# Recognition of a PqqD family protein by a nanobody

A binder at this site had to fit two kinds of surface at once: strands and loops mixing aromatic, aliphatic and polar groups, and neighbouring helices where hydrophobic side chains lay beside an acid. The chemical problem was to cover the nonpolar parts without leaving buried polar groups unpaired. The target was a PqqD family protein of the HPr-rel-A system from Desulfacinum, possibly a single domain of it.

Target sequence: MKREDGRWRANKSWVHPYEWDQTVLYHELSGDLHILSPIAEAVWRRLEEGPAATAELVNRVRGELDLQWTADLEEQVVALFQEMDASGLIERTFP

Starting nanobody: EVQLVESGGGLVQPGGSLRLSCAASGSTSGILLKAWYRQAPGKGRELVAGIFSSGGTFYADSVKGRFTISRDNAKNTLYLQMNSLRPEDTAVYYCAFLRPLGLLSRNLVYWGQGTLVTVSS

Here is the predicted structure of the unmutated complex.
């Protein structure tokens, strides 16, 4: 079993969403507010449903947003998961 | 570049009221969220209230019903009306303006220097 089998999950213990025409996440430990882009919002909404693998998240973003999907955009979307992890909004889970 | 200056803090008795102001100077283009934070002695900073550029507001549970965030776009000023103040509200209050950064989830945050609110018991 490889690291690619791991999943992402929303850090619901410390992260509180505030929603209007955009979604803002408040992290109780860092004190940070995060205004979510449409892509980040799609990721967060999927993870509110439960853990998901990286490929599953990419497919969800691709299916929800009417964007020109390129390799460059896919690379930026994957980098977004790492940034959301570094900000404490999501985290890796292991079986 | 945005500079923020808070005012209106002071000493007040429990049950009293104060109105905080946050005057902004510089370009506020692209600011999508304005917020008030507070930091009590020995504690981390915590969110108090926020207002989206489109007008929606939100509040921490500890202040709902007592505090009201508002703004005056013509004066480039953010307000916090604080009613029914409690000793637990004693803190340095900071305003923050947030500009989103493209595709990423990070924001550029501008902070004021803070204004002290003391609610004596």

All structures and outcomes here came from computational prediction, not from experiment. Residues are numbered sequentially along each chain, not by an antibody scheme, and every swap was made in the nanobody.

In the starting model, the nanobody's framework lay against target Y18, Y26 and G31 to L33. CDR1 touched the target's strands, CDR2 met target Y18 and the region around W20, and CDR3 reached from target I35 to the helices. This design was the first running best.

1. With F52H/G56E/N107S, the modelled interface deteriorated. In CDR2, F52 had covered target W20, Q22 and V24, whereas the smaller, more polar histidine reached only W20. E56 gained a hydrogen bond to that tryptophan, but the nanobody's S54 lost its own. In CDR3, S107 lacked the asparagine's bond to the backbone of target L33. Any of these changes could have contributed.

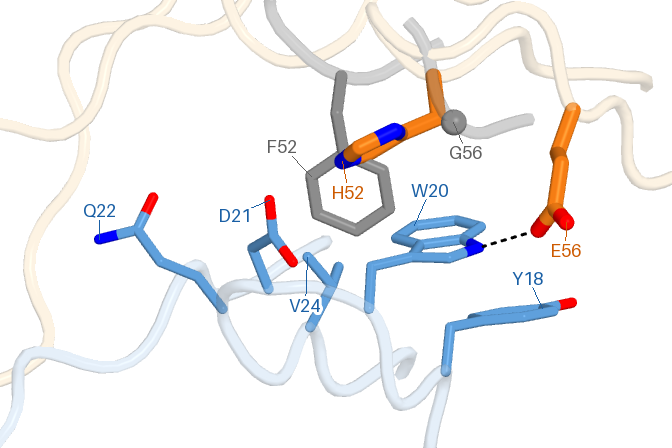
F52H and G56E beside target Y18, W20, D21, Q22 and V24, with old side chains gray, new ones orange and target residues blue. Each close-up shows one of several predicted models, with close polar atoms joined by dashes; the text goes by what most predictions agree on, which may be fewer bonds.

2. L33V/L103V/S105I raised computed binding and became the running best. In CDR3, S105 had only grazed the target. Isoleucine packed against target H34, E83, M84 and L89 and made a backbone hydrogen bond to H34. Both new valines gave up contacts, V33 with target V24 and L33, and V103 with target Q76. Filling a largely hydrophobic patch at 105 was therefore the likeliest source of the gain, although no mutant isolated it.

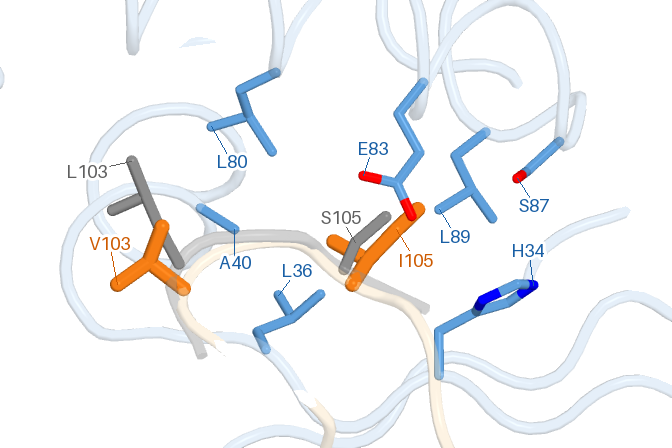
S105I and L103V with target H34, L36, A40, L80, E83, S87 and L89.

3. F58V underperformed badly in silico. This CDR2 phenylalanine had rested on target Y18. Valine still touched Y18 and also reached W20, but the framework's L47 lost target Y18 and its Y37 lost target L33. The ring may have supported a wider cluster that a short, branched side chain could not hold together.

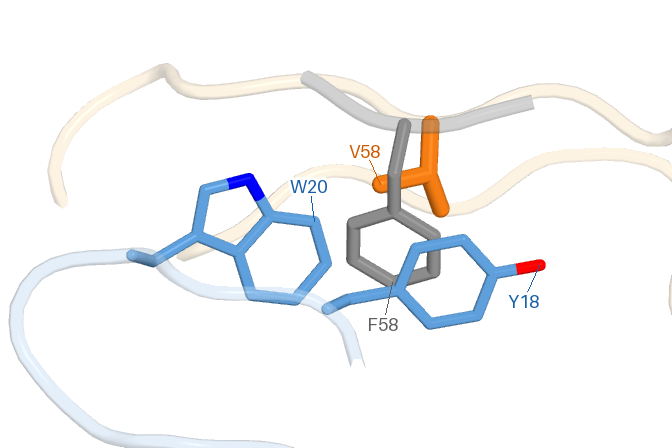
F58V with target Y18 and W20.

4. Computed binding fell sharply for L32M/F58L/L98N. M32 in CDR1 kept the contact with target I35, and L58 kept target Y18, although framework L47 again lost that tyrosine. At the base of CDR3, L98 had packed on target L33, which the polar asparagine hardly reached. Thinner hydrophobic packing in two places was a plausible cause.

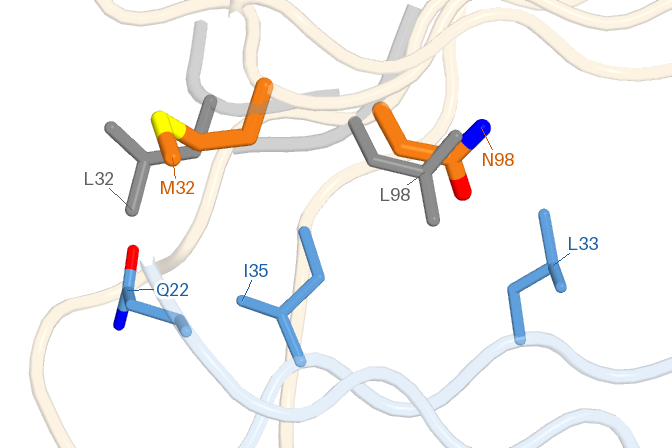
L32M and L98N near target Q22, L33 and I35.

5. G56N/L98Y/I105S made the modelled interface much poorer. N56 gained packing on target W20, though the nanobody's S54 lost its bond there, and Y98 covered target I35 as well as L33. Serine at 105, however, made no lasting contact where isoleucine had bridged strand and helix. This fitted a need for nonpolar bulk at 105, without clearing the other swaps.

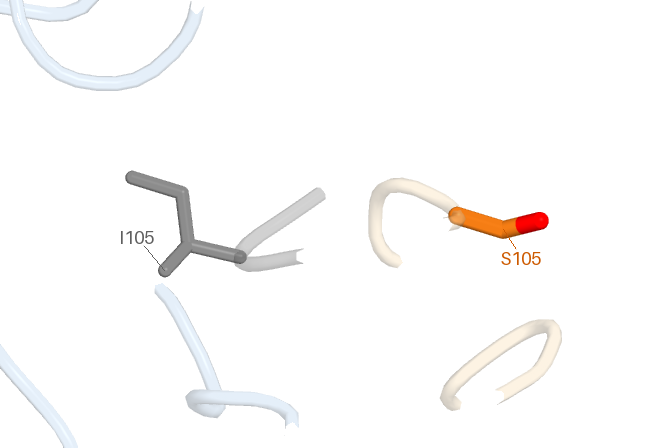
I105S, with the old binder laid onto the new pose and no target residue close enough to be drawn.

6. S54F/G56L/R106S fell far below the running best in silico. No reliable pose emerged, so the new contacts were unknown. The swaps removed the hydroxyl with which S54 had bonded to target W20 and D21, added bulk at nearby 56, and took away the arginine lying on target E83. Crowding in CDR2 was one possible explanation.

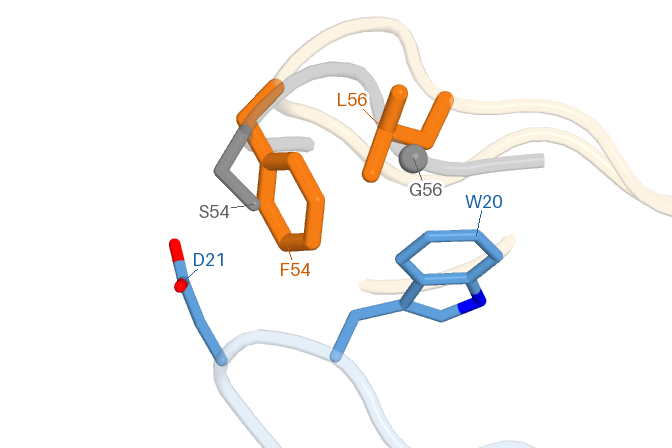
S54F and G56L near target W20 and D21.

7. For L32F/A35G/Y59H, computed binding dropped steeply. F32 kept target I35 and added Q22, while positions 35 and 59 had made little contact before or after. The nanobody's I105 lost its backbone bond to target H34, but the contacts hardly explained so large a fall.

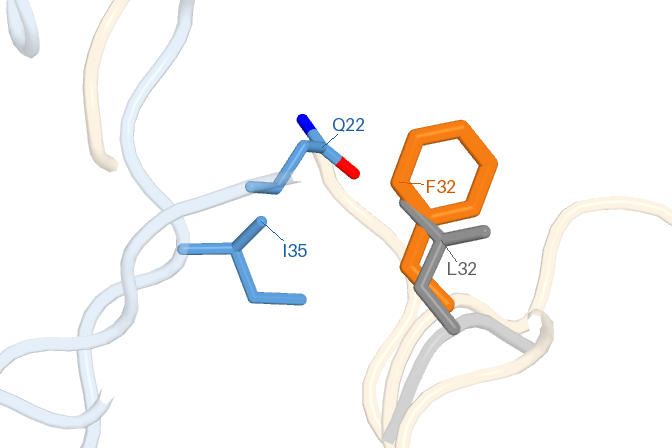
L32F with target Q22 and I35.

8. F58Y alone caused a large deterioration of the modelled interface. The phenylalanine's packing on target Y18 gave way to a complex that could not be placed with confidence. Since only a hydroxyl had been added, the site may have lacked room or a partner for it. Aromatic character was evidently not enough.

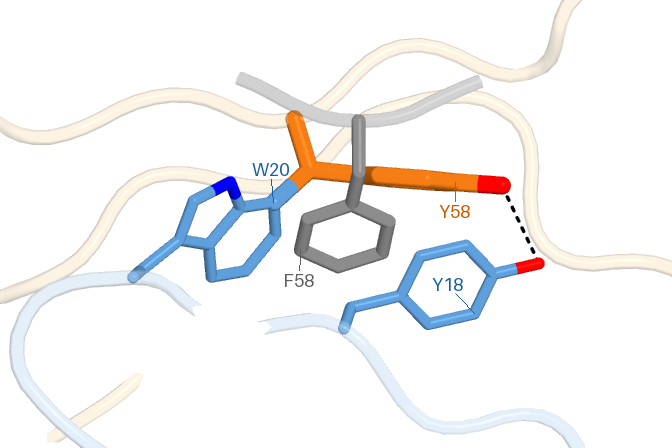
F58Y with target Y18 and W20.

9. L104F outperformed the running best in silico and replaced it. At this CDR3 position, leucine had packed only on target L80. Phenylalanine spread across Q76, A79, L80 and E83 of the target's helix, and its backbone hydrogen-bonded to target S37. The neighbouring I105 gained a backbone bond to target E83. The broad ring probably covered the helix better and settled the loop against it.

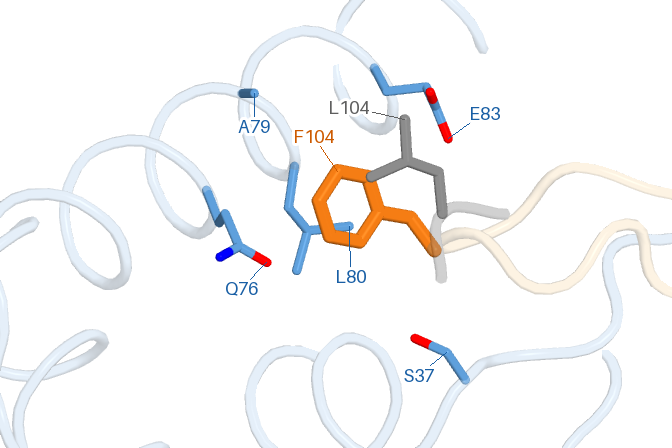
L104F with target S37, Q76, A79, L80 and E83.

10. Computed binding went down with S54H. Serine had hydrogen-bonded to both target W20 and D21. Histidine packed on both but bonded only to D21, which suggested that a small, well-placed hydroxyl was worth more at this loop than extra contact area.

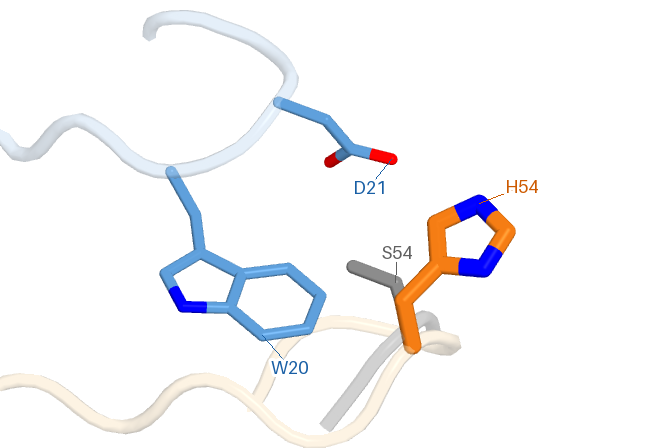
S54H with target W20 and D21.

11. G56N, now on its own, weakened the modelled interface. Asparagine packed on target W20, which glycine had merely brushed. In exchange, the nanobody lost the S54 bond to W20, the F52 contact with target Q22 and the I105 bond to target E83. A side chain here seemed to displace better interactions.

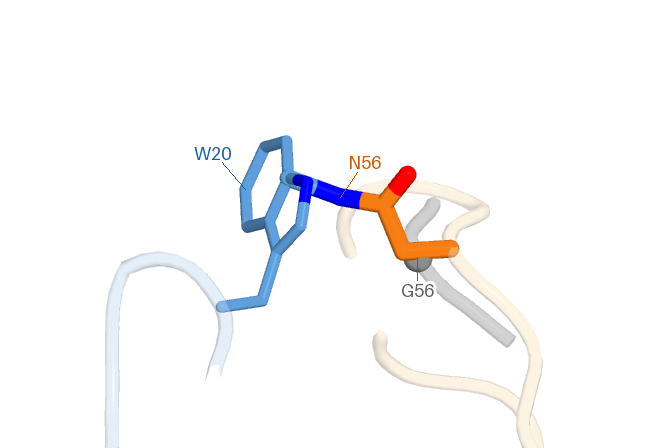
G56N with target W20.

12. G56R/P100L/F104Y sent computed binding down a long way. G56 and the CDR3 residue P100 had scarcely touched the target, while F104 had been well seated on the helix. The mutant had no dependable pose, so altered loop shape could not be distinguished from a poorly tolerated hydroxyl at 104.

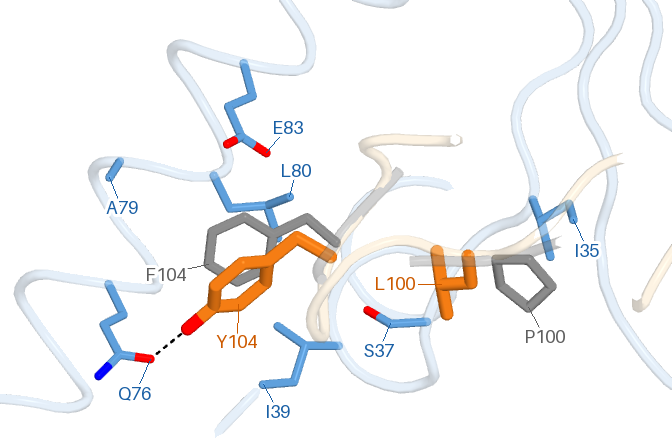
F104Y and P100L with target I35, S37, I39, Q76, A79, L80 and E83.

13. R106G left the modelled interface essentially unchanged, and the running best was kept. The CDR3 arginine had packed on target E83 and formed a salt bridge with it, while glycine made almost no contact. Exposed ion pairs often yield little because water solvates both charges well, and that may have applied here.

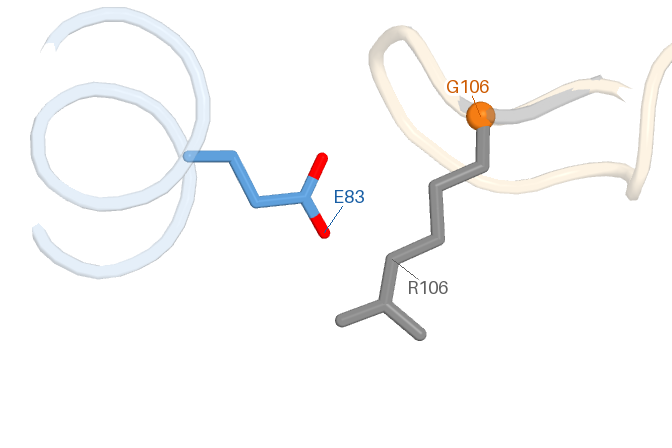
R106G with target E83.

14. F52H/L98H/P100R underperformed by a wide margin in silico. H52 kept target W20 and hydrogen-bonded to Q22 but lost V24. H98 still touched target L33, and R100 gained target I35. Meanwhile framework Y37 lost its hold on target G31 and L33, and L47 lost target Y18. The new contacts apparently did not repay a loosened framework.

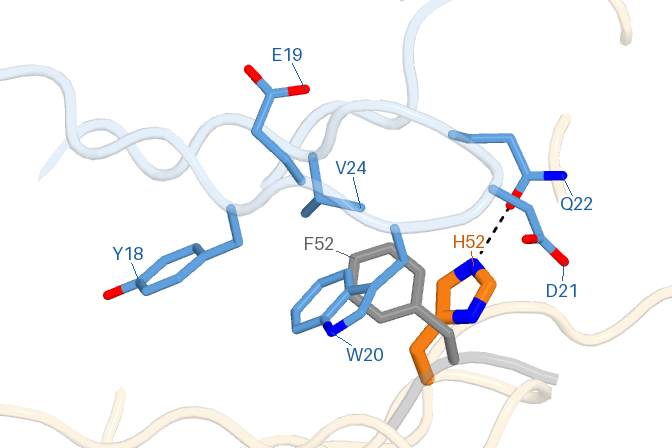
F52H with target Y18, E19, W20, D21, Q22 and V24.

15. The modelled interface deteriorated greatly with F58L/L98N/I105N. L58 remained on target Y18, but N98 largely withdrew from target L33. N105 hydrogen-bonded to target H34 and S87 while giving up the isoleucine's packing on L36, E83 and M84. Polar bonds seemed a poor substitute for nonpolar cover, though the swaps shared the result.

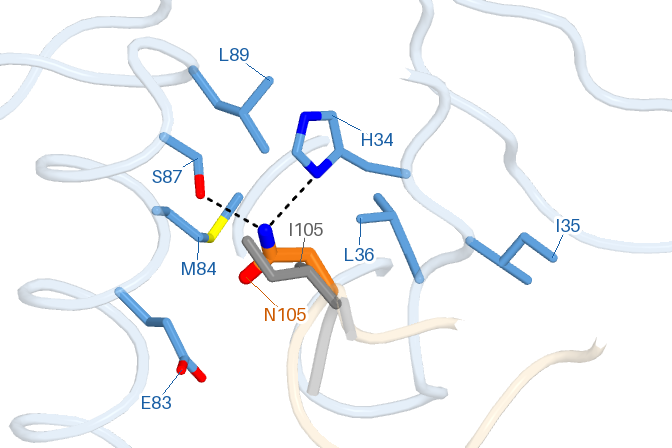
I105N with target H34, I35, L36, E83, M84, S87 and L89.

16. F58L by itself lowered computed binding. Leucine kept target Y18, yet the nanobody's V33, Y37 and L47 lost packing on target I35, L33 and Y18, respectively. As with valine, the damage appeared elsewhere in the interface. The milder decline suggested that leucine filled more of the ring's space.

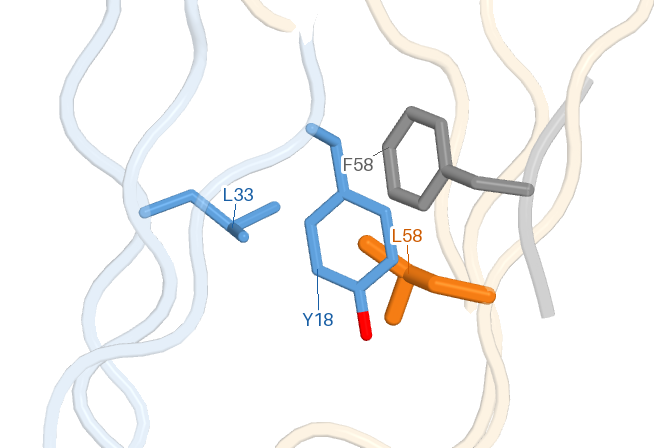
F58L with target Y18 and L33.

17. F52S/P100T/F104A did far worse in silico than the running best. S52 retained only target W20. A104 preserved the backbone bonds to target S37 but lost all packing on the helix, and T100 picked up target I35. Removing two aromatic rings probably cost more than that contact returned.

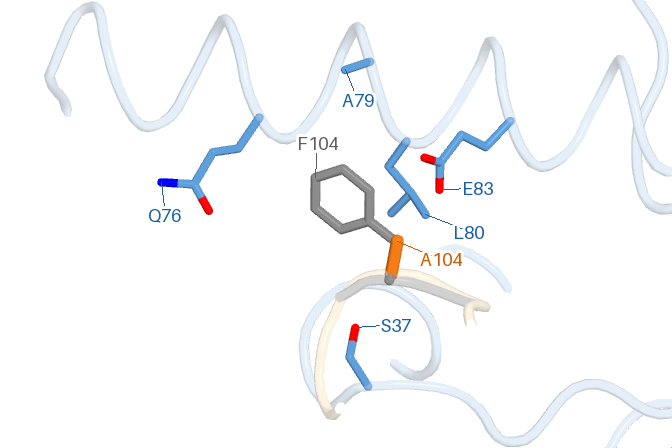
F104A with target S37, Q76, A79, L80 and E83.

18. With L98Q, computed binding went down. Glutamine still packed on target L33, but framework Y37 lost its bond to the backbone of target G31. An amide was presumably a poorer neighbour than leucine for the target's nonpolar side chain.

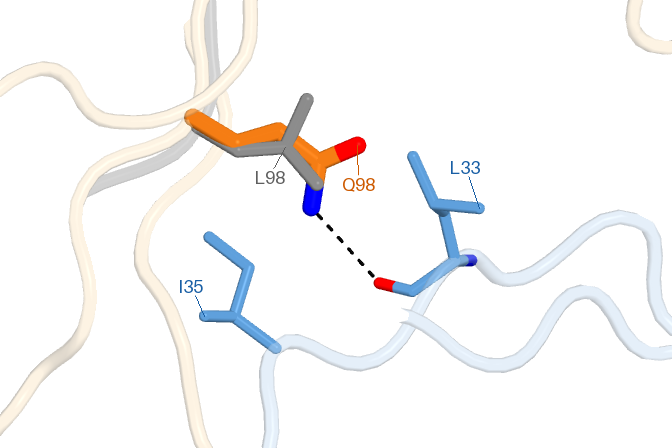
L98Q with target L33 and I35.

The overall best was mutant 9, which carried L33V/L103V/L104F/S105I. It outperformed the starting nanobody in silico, and its interface was predicted with moderate confidence.

Final nanobody: EVQLVESGGGLVQPGGSLRLSCAASGSTSGILVKAWYRQAPGKGRELVAGIFSSGGTFYADSVKGRFTISRDNAKNTLYLQMNSLRPEDTAVYYCAFLRPLGVFIRNLVYWGQGTLVTVSS

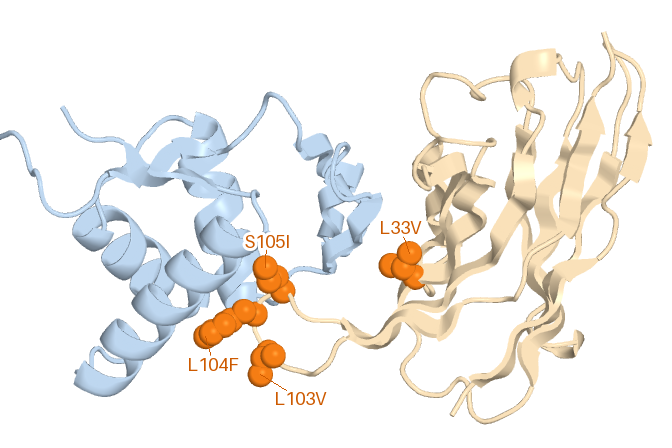
The final complex, with the target pale blue, the nanobody pale orange and side chains that differ from the start as orange spheres.

The predictions favored a hydrophobic CDR3, with phenylalanine at 104 on the helix around target L80 and, less directly shown, isoleucine at 105 among target H34, L36, M84 and L89. On the strands, they favored phenylalanine at 58 against target Y18 and leucine at 98 against target L33, with framework Y37 and L47 seated alongside. Around target W20, they favored serine at 54, glycine at 56 and probably phenylalanine at 52, which was changed only in combination. The salt bridge from R106 appeared dispensable. The changes to avoid were a smaller or hydroxylated side chain at 58, added bulk at 54 or 56, and polar groups in place of hydrophobic packing.